# A minibinder against a bacterial pyrophosphokinase

The starting design is a 70-residue minibinder that lays its strands against an exposed strand and the neighbouring helices of 2-amino-4-hydroxy-6-hydroxymethyldihydropteridine pyrophosphokinase from Gammaproteobacteria.

Target sequence: MIKVIIAIGSNLGDPVAQAKVAINALHQLPDSKVTAVSSLYSSSPMGPQDQPDYINAVVEIETNLAPMELLDLTQKIELEQGRVRKEERWGPRTLDLDIILFGDQTIDNERLTVPHYGMKEREFVLYPLAEIYNDLTLPDGTTLSQLLKTVDRNGLSIWED

Starting binder: QMTFEELVEWLKENGIPIYAAMEESPDTAVVITNANPKRVMVFTFERDEDGDLVVADISFKPRPDEYRNQ

A model of the two together, with the target as the first chain:
Amino acid sequence: MIKVIIAIGSNLGDPVAQAKVAINALHQLPDSKVTAVSSLYSSSPMGPQDQPDYINAVVEIETNLAPMELLDLTQKIELEQGRVRKEERWGPRTLDLDIILFGDQTIDNERLTVPHYGMKEREFVLYPLAEIYNDLTLPDGTTLSQLLKTVDRNGLSIWED
Amino acid sequence: QMTFEELVEWLKENGIPIYAAMEESPDTAVVITNANPKRVMVFTFERDEDGDLVVADISFKPRPDEYRNQ
């Protein structure tokens, strides 16, 4: 099995509930098992228990799926669970499942870029990763510790239920 | 109707590390997992119309002291 990092982004009307549904869907992937789950994170200022605009999390799985097989399945989850409450198959998606890392592989094709092209600048990926890893080395030798020195938290905090 | 032991076995086979599993009532179960190194992830299960225990909620709680000595 190969270790894979998947990032969850949700901005549905109830993004906390949507992120939890996505975590559950990842537990149901074939030929895979979930091995780590970050807390839910929000960058919204804390007010009187207002619902956040965005929720982010990362999930580590171990999988025997090929990268494109996994991508097909994560895109299916996005389609089926990310729809606005209109029962339309083509409605806007409010759930993102991004493959961030796939073992130590570098993948660059028309459908998939791994490591994910934006991960090095995204606090909502890097800080949840720091919750589940003491450190992490990317295929190019860059470490999570190095990235966290240059990327600000931007008010990102753990969402408490 | 799935038994509590069958639920726990299924979670272990799917690679979910389990600290504790408990039936709260005949229709609800709670599983506390070690899927996060700094917090515990808690599954709440409830029976659906077919009698199967399904995930109803996921939450994150501070690690209890008893889990830190494992």
């Amino acid at each position: 099995m190969i270790k894979v990092i998947i990032a969850i982004g949700s901005n549905l009307g109830d993004p906390v509930a949507q992120a939890k549904v996505a975590i559950n869907a990842l537990h149901q992937l074939p030929d895979s098992k979930v091995t780590a789950v970050s807390s839910l994170y929000s960058s919204s200022p804390m007010g009187p228990q207002d619902q956040p605009d965005y929720i982010n999390a990362v999930v580590e799985i171990e999988t025997n799926l090929a990268p494109m097989e996994l991508l097909d399945l994560t895109q299916k989850i996005e389609l089926e669970q990310g729809r606005v409450r209109k029962e339309e198959r083509w409605g806007p998606r409010t759930l993102d499942l991004d493959i961030i890392l796939f073992g130590d592989q570098t993948i660059d094709n028309e459908r998939l870029t791994v490591p994910h092209y934006g991960m090095k600048e995204r606090e909502f990926v890097l800080y949840p990763l720091a919750e589940i890893y003491n450190d992490l080395t990317l295929p190019d030798g860059t470490t999570l510790s190095q990235l966290l020195k240059t990327v600000d938290r931007n008010g990102l905090s753990i969402w408490e239920d | 109707q799935m038994t509590f032991e069958e639920l726990v076995e299924w979670l272990k086979e799917n690679g979910i590390p389990i600290y504790a599993a408990m039936e709260e009532s005949p229709d609800t179960a709670v599983v506390i997992t070690n899927a996060n190194p700094k917090r515990v992830m808690v599954f709440t299960f409830e029976r659906d119309e077919d009698g199967d225990l399904v995930v109803a909620d996921i939450s994150f709680k501070p690690r209890p002291d008893e889990y830190r000595n494992q």

The binder's second strand pairs with the target backbone at V37. Its third and fourth strands cover target residues 37 to 39 and the helix carrying K20, I23, N24 and H27. However plausible they look, all structures and binding effects here are computed, and none is measured.

## The strands and their surroundings

What happens when the binder takes A35M/F60Y, in its second and fourth strands? Computed binding goes down sharply. In the start, A35 pairs backbone to backbone with target V37, and F60 rests on target V37, S38 and S39; the variant has no reliable placement. Both substitutions add bulk and may crowd the interface, but their effects cannot be separated.

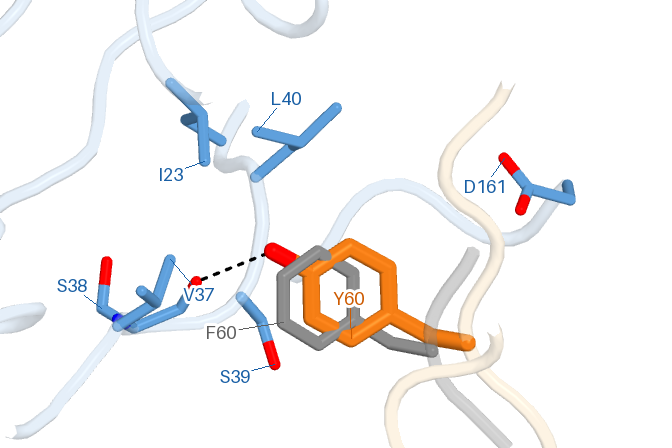
F60Y near target V37, S38, S39 and L40, with the old side chain gray, the new one orange and target residues blue. Only one of the repeated predictions is pictured each time, with dashes for its possible hydrogen bonds; the text follows the consensus of the predictions, so the two can differ.

How does F4L/D65E, in the first helix and a loop, compare? It falls far below the start in silico. Neither original residue steadily touches the target, yet the variant fails to dock convincingly. The contacts do not explain this.

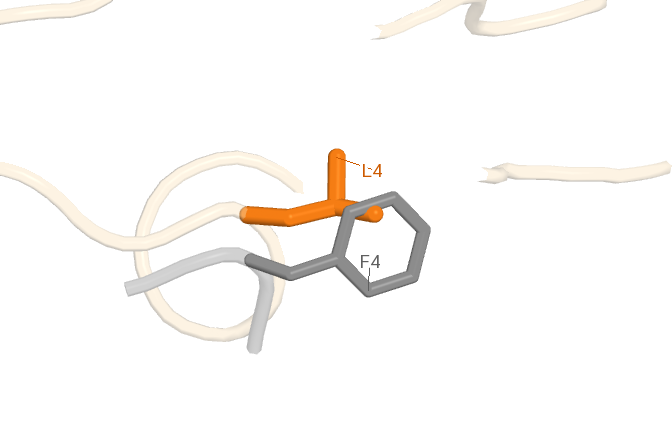
F4L laid onto the earlier pose, with no target residue close enough to draw.

What does D57Q do in the fourth strand? The modelled interaction gets much weaker. D57 forms a salt bridge with target K20, and with glutamine the binder's position becomes uncertain. An amide can still hydrogen-bond, so the missing negative charge is a likely cause.

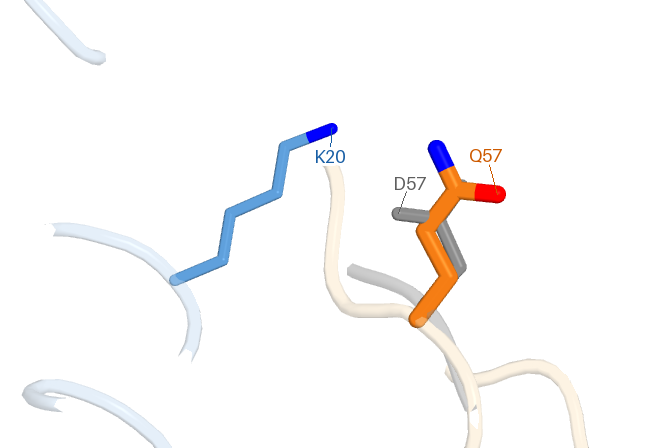
D57Q laid onto the earlier pose beside target K20.

And R39Q, in the third strand? It is predicted to be strongly deleterious. R39 hydrogen-bonds to target S39 and forms a salt bridge with target E160. Glutamine, shorter and neutral, probably cannot do both jobs, and no dependable complex emerges.

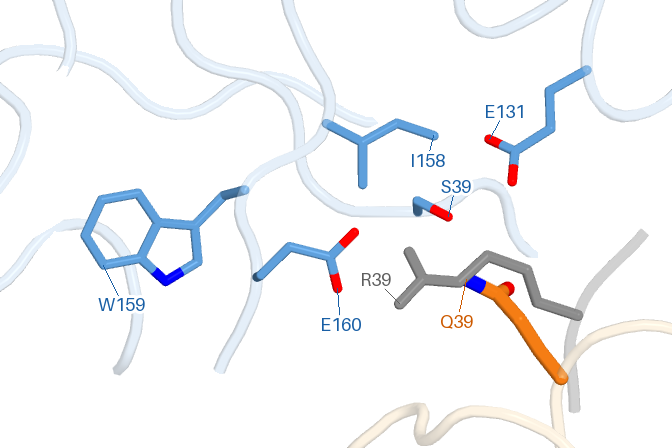
R39Q laid onto the earlier pose near target S39, E131 and E160.

How does F43H/D57W fare across the third and fourth strands? It is far inferior by the score, with no settled pose. F43 lies against target H27, and histidine would make that contact more polar, while tryptophan removes the charge facing target K20. Either could be responsible.

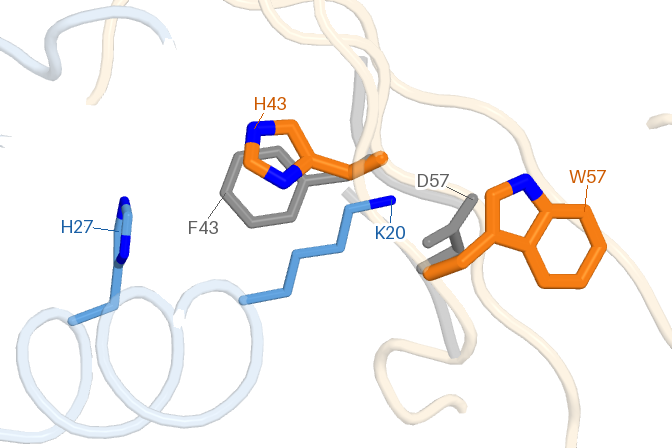
F43H/D57W laid onto the earlier pose with target H27 and K20.

What about V55L, in the fourth strand? Computed binding goes down. V55 sits against target N24, whereas the leucine variant cannot be placed with confidence. The longer side chain may fit poorly against the target helix.

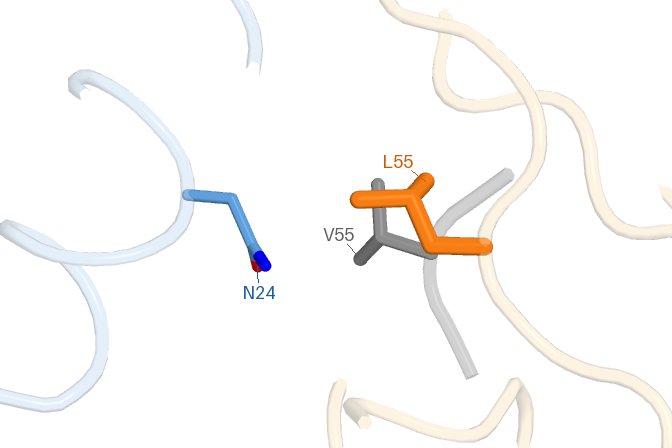
V55L beside target N24.

What if the charge is reversed, with D57K? The variant underperforms badly in silico and has no trustworthy pose. The acid that pairs with target K20 becomes another lysine, presumably turning attraction into repulsion.

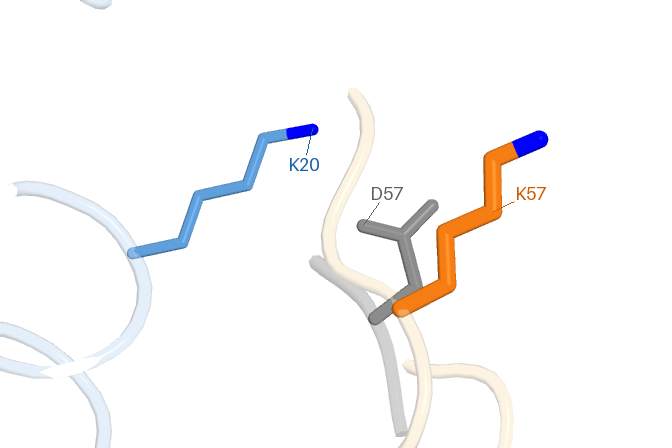
D57K laid onto the earlier pose beside target K20.

Where does D57K/F60N land? Far below the start by the score, again without a clear docking position. Besides removing the salt bridge to target K20, it swaps the ring covering target V37 to S39 for a small amide. Since D57K already does heavy damage alone, the share of F60N is unknown.

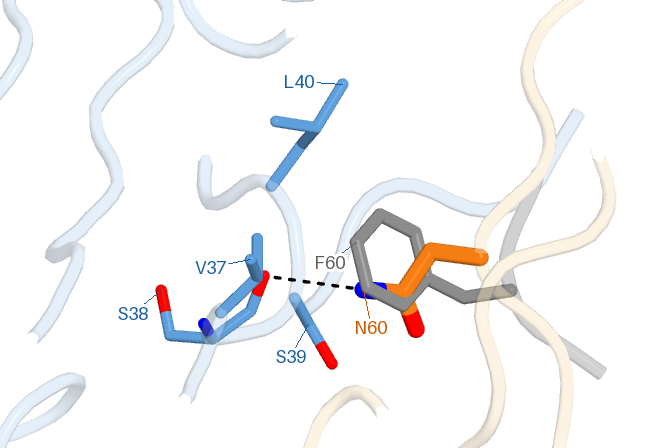
F60N with target V37, S38, S39 and L40.

How does the fourth strand take V55I? The modelled interaction weakens greatly, and the arrangement is uncertain. Isoleucine keeps valine's strand-friendly branching but, like leucine, adds a carbon. Together the two variants suggest little spare room beside target N24.

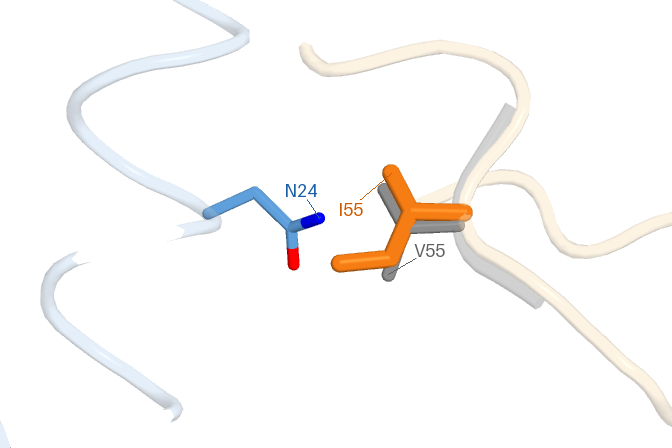
V55I laid onto the earlier pose beside target N24.

## The first helix and the loop between strands

What comes of N14D, in the binder's first helix? Computed binding goes up sharply, and this variant becomes the running best. N14 only grazes target K33, whereas D14 lies against it and makes a backbone hydrogen bond to it. Binder W10 also gains a contact with target Q28. A negative charge near the lysine may draw the helix in, although no salt bridge appears.

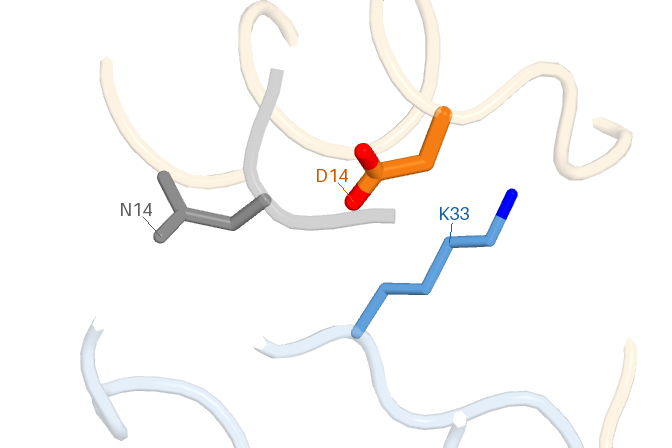
N14D beside target K33, with the old binder laid onto the new pose.

With D14 carried forward, what does P37R do in the loop after the second strand? It underperforms the running best in silico and is set aside. Proline rests on target I132; arginine instead hydrogen-bonds to the backbone of target A130 and Y133 and leans on target N134. Meanwhile binder M41 and F43 lose target H27, and binder I58 loses target N24. Those losses may outweigh the local gain.

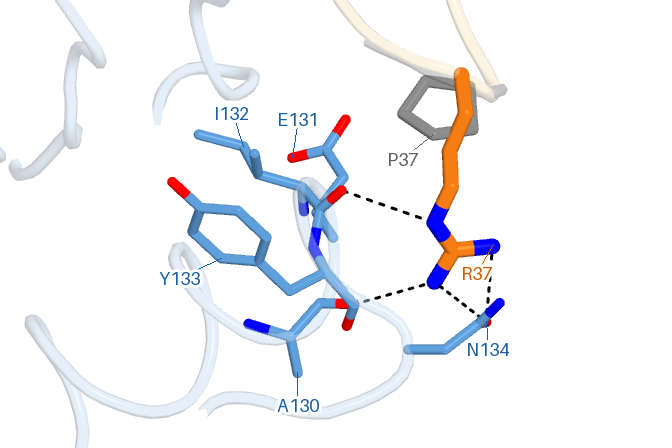
P37R with target residues A130 to N134.

## Around the strand pairing

How does R39Y behave in the third strand? It is far inferior by the score. The links to target S39 and E160 vanish and the binder sits differently, its tyrosine touching target P30 and hydrogen-bonding to target D31. As with glutamine, losing the long, positive side chain seems to release an anchor.

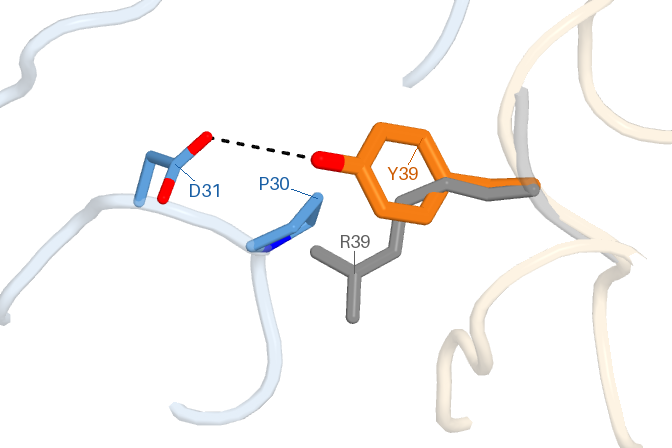
R39Y with target P30 and D31, the old binder laid onto the new pose.

What follows from A35I/I58E, in the second and fourth strands? Computed binding drops steeply, leaving no credible pose. I58 nestles against target K20, I23 and N24, with a backbone hydrogen bond to that lysine. Glutamate may be costly to bury there, and isoleucine at binder position 35 may crowd the pairing with target V37. Neither is tested alone.

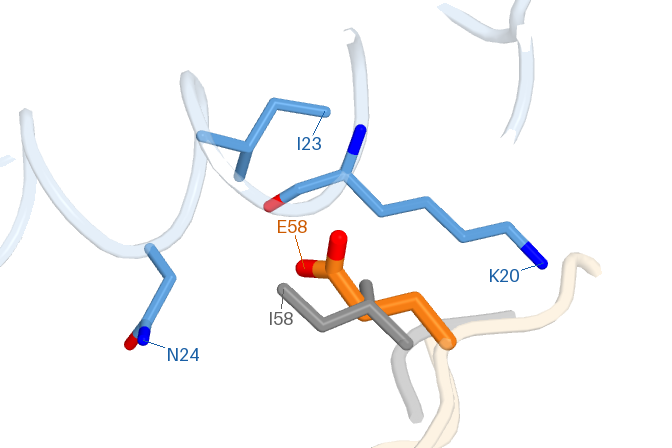
I58E laid onto the earlier pose with target K20, I23 and N24.

And D14N/N34R, in the first helix and second strand? The pair is predicted to be highly deleterious. It undoes the substitution that improved contact with target K33 and puts a large cation where N34 merely brushes target T35. The variant cannot be placed reliably although the start, also with N14, can, so the arginine may add harm of its own.

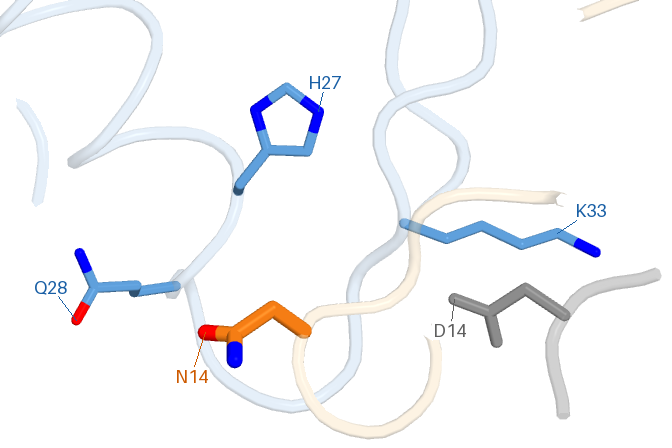
D14N laid onto the earlier pose with target H27, Q28 and K33.

What does N36T do to the second strand? The modelled interaction gets far weaker, with no well-defined complex. N36 hydrogen-bonds to the backbone of target V37 and to target E131, and fits against target E131 and I132. Threonine is also polar, but probably lacks the reach and geometry to bridge these two parts of the target.

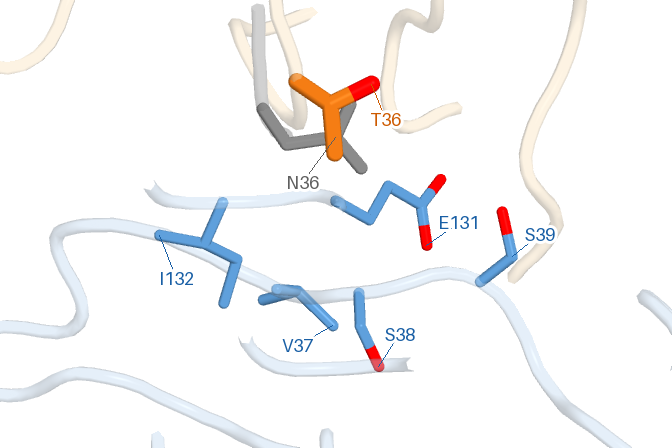
N36T laid onto the earlier pose near target V37, E131 and I132.

## The edges of the interface

How does M2H fare in the binder's N-terminal loop? It underperforms by a wide margin in silico. M2 lies across target H27 and Q28, while histidine finds no lasting contact. Binder W10 also loses target Q28, and D14 loses target K33, which suggests that the flexible, nonpolar methionine helps seat the first helix.

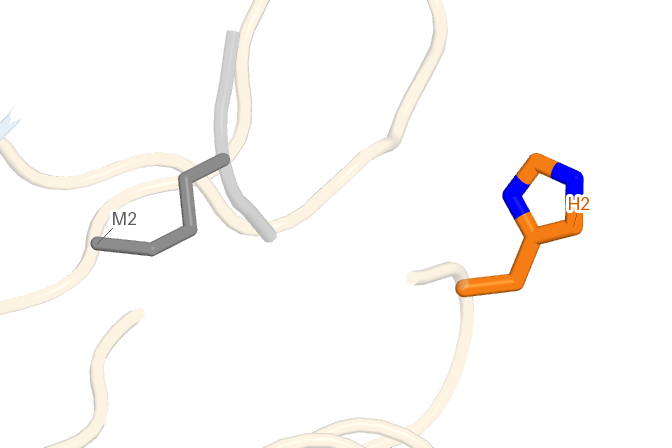
M2H with the old binder laid onto the new pose and no target residue close enough to draw.

What about D57S, back in the fourth strand? Computed binding falls a long way, and the placement is doubtful. Serine cannot replace the salt bridge to target K20. Glutamine, lysine and serine, each tried alone, all point to a need for negative charge here.

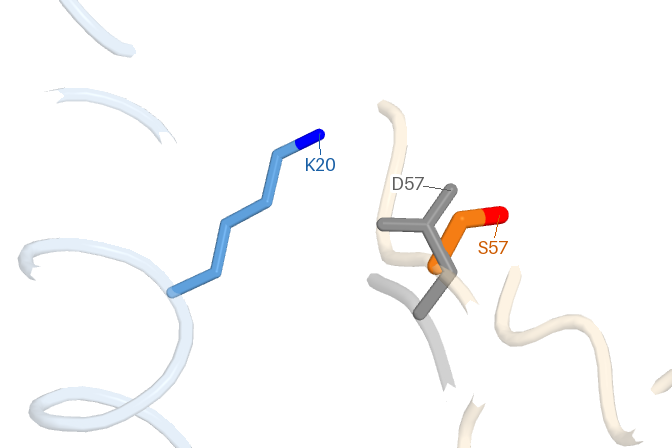
D57S beside target K20.

What is the effect of Q1L, at the tip of the binder chain? It is much inferior by the score. Glutamine skims target Q28, and leucine only skims target N24 and Q28. Binder D14 loses its backbone hydrogen bond to target K33, so the helix may shift, but these small changes hardly account for so large a drop.

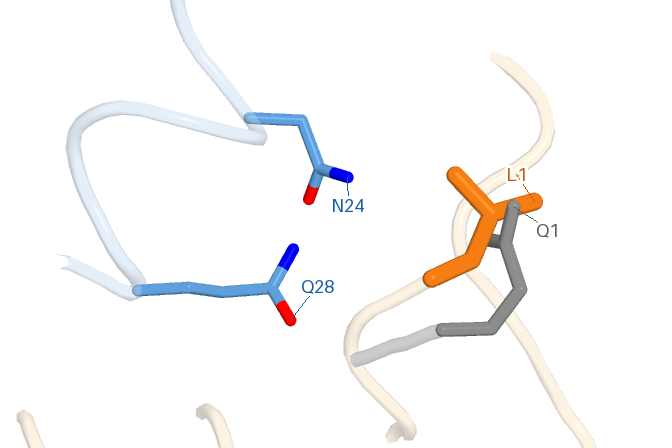
Q1L with target N24 and Q28.

And how does W10K/P37R fare, in the first helix and the loop after the second strand? It strongly outperforms the running best in silico, and both substitutions are kept. Where W10 rests on target Q28, K10 hydrogen-bonds to the backbone of target S32, and binder I16 gains a contact with target T35. R37 again trades target I132 for hydrogen bonds to the backbone of target A130 and Y133 and contact with target N134.

This time the binder's strands keep their contacts with target H27 and N24. Since P37R alone is predicted to be deleterious, W10K makes the difference when R37 is present, perhaps because a slimmer side chain lets both edges settle at once. Whether W10K would do as well alone is untested.

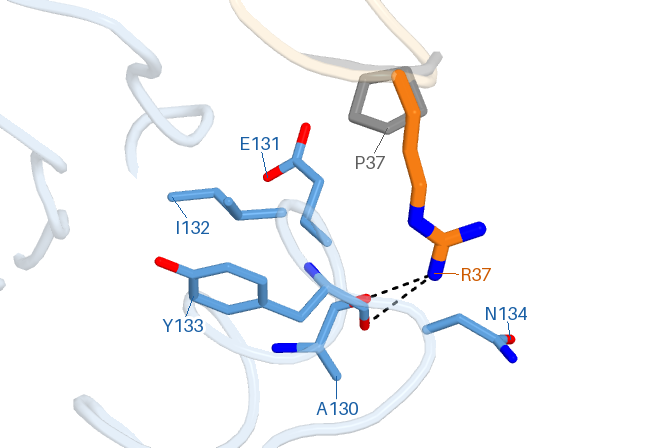
P37R with target residues A130 to N134.

## The whole interface

The best design overall carries W10K/N14D/P37R. Its predicted interface is confident, and its computed binding is far above that of the start.

Final binder: QMTFEELVEKLKEDGIPIYAAMEESPDTAVVITNANRKRVMVFTFERDEDGDLVVADISFKPRPDEYRNQ

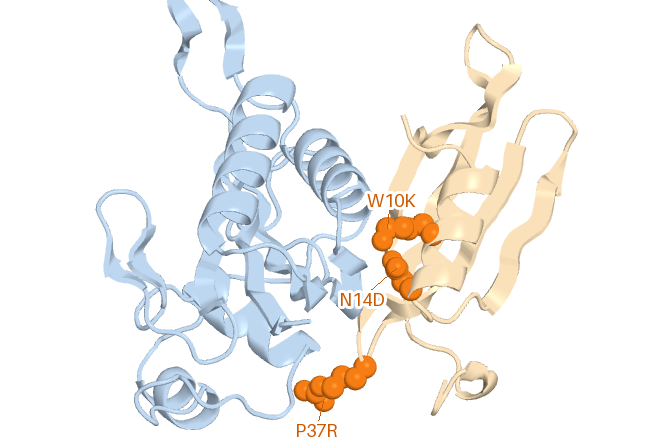
The final complex, with the target pale blue, the binder pale orange and side chains that differ from the start as orange spheres.

What, then, does this target want? The predictions favor a binder strand paired with target V37, with a small A35 and the amide of N36 bridging to target E131. They also favor matched charges on either side: binder D57 for target K20, and binder R39 for target E160. Nonpolar side chains fill the space between, with binder M41, F43, V55 and I58 along the target helix and F60 over target V37 to L40. Of these nonpolar positions only 55 is probed alone, and valine beats both larger replacements.

The predicted gains lie at the edges. They come from an aspartate at binder position 14 beside target K33, and from the combination of K10 and R37, long hydrogen-bond donors that reach the target backbone. Binder M2, against target H27 and Q28, is best retained, as is its neighbour Q1.

The predictions disfavor removing either salt bridge, enlarging binder V55, replacing N36 with threonine, or introducing R37 while W10 remains. More generally, they favor new contacts at the edge that leave the central packing intact.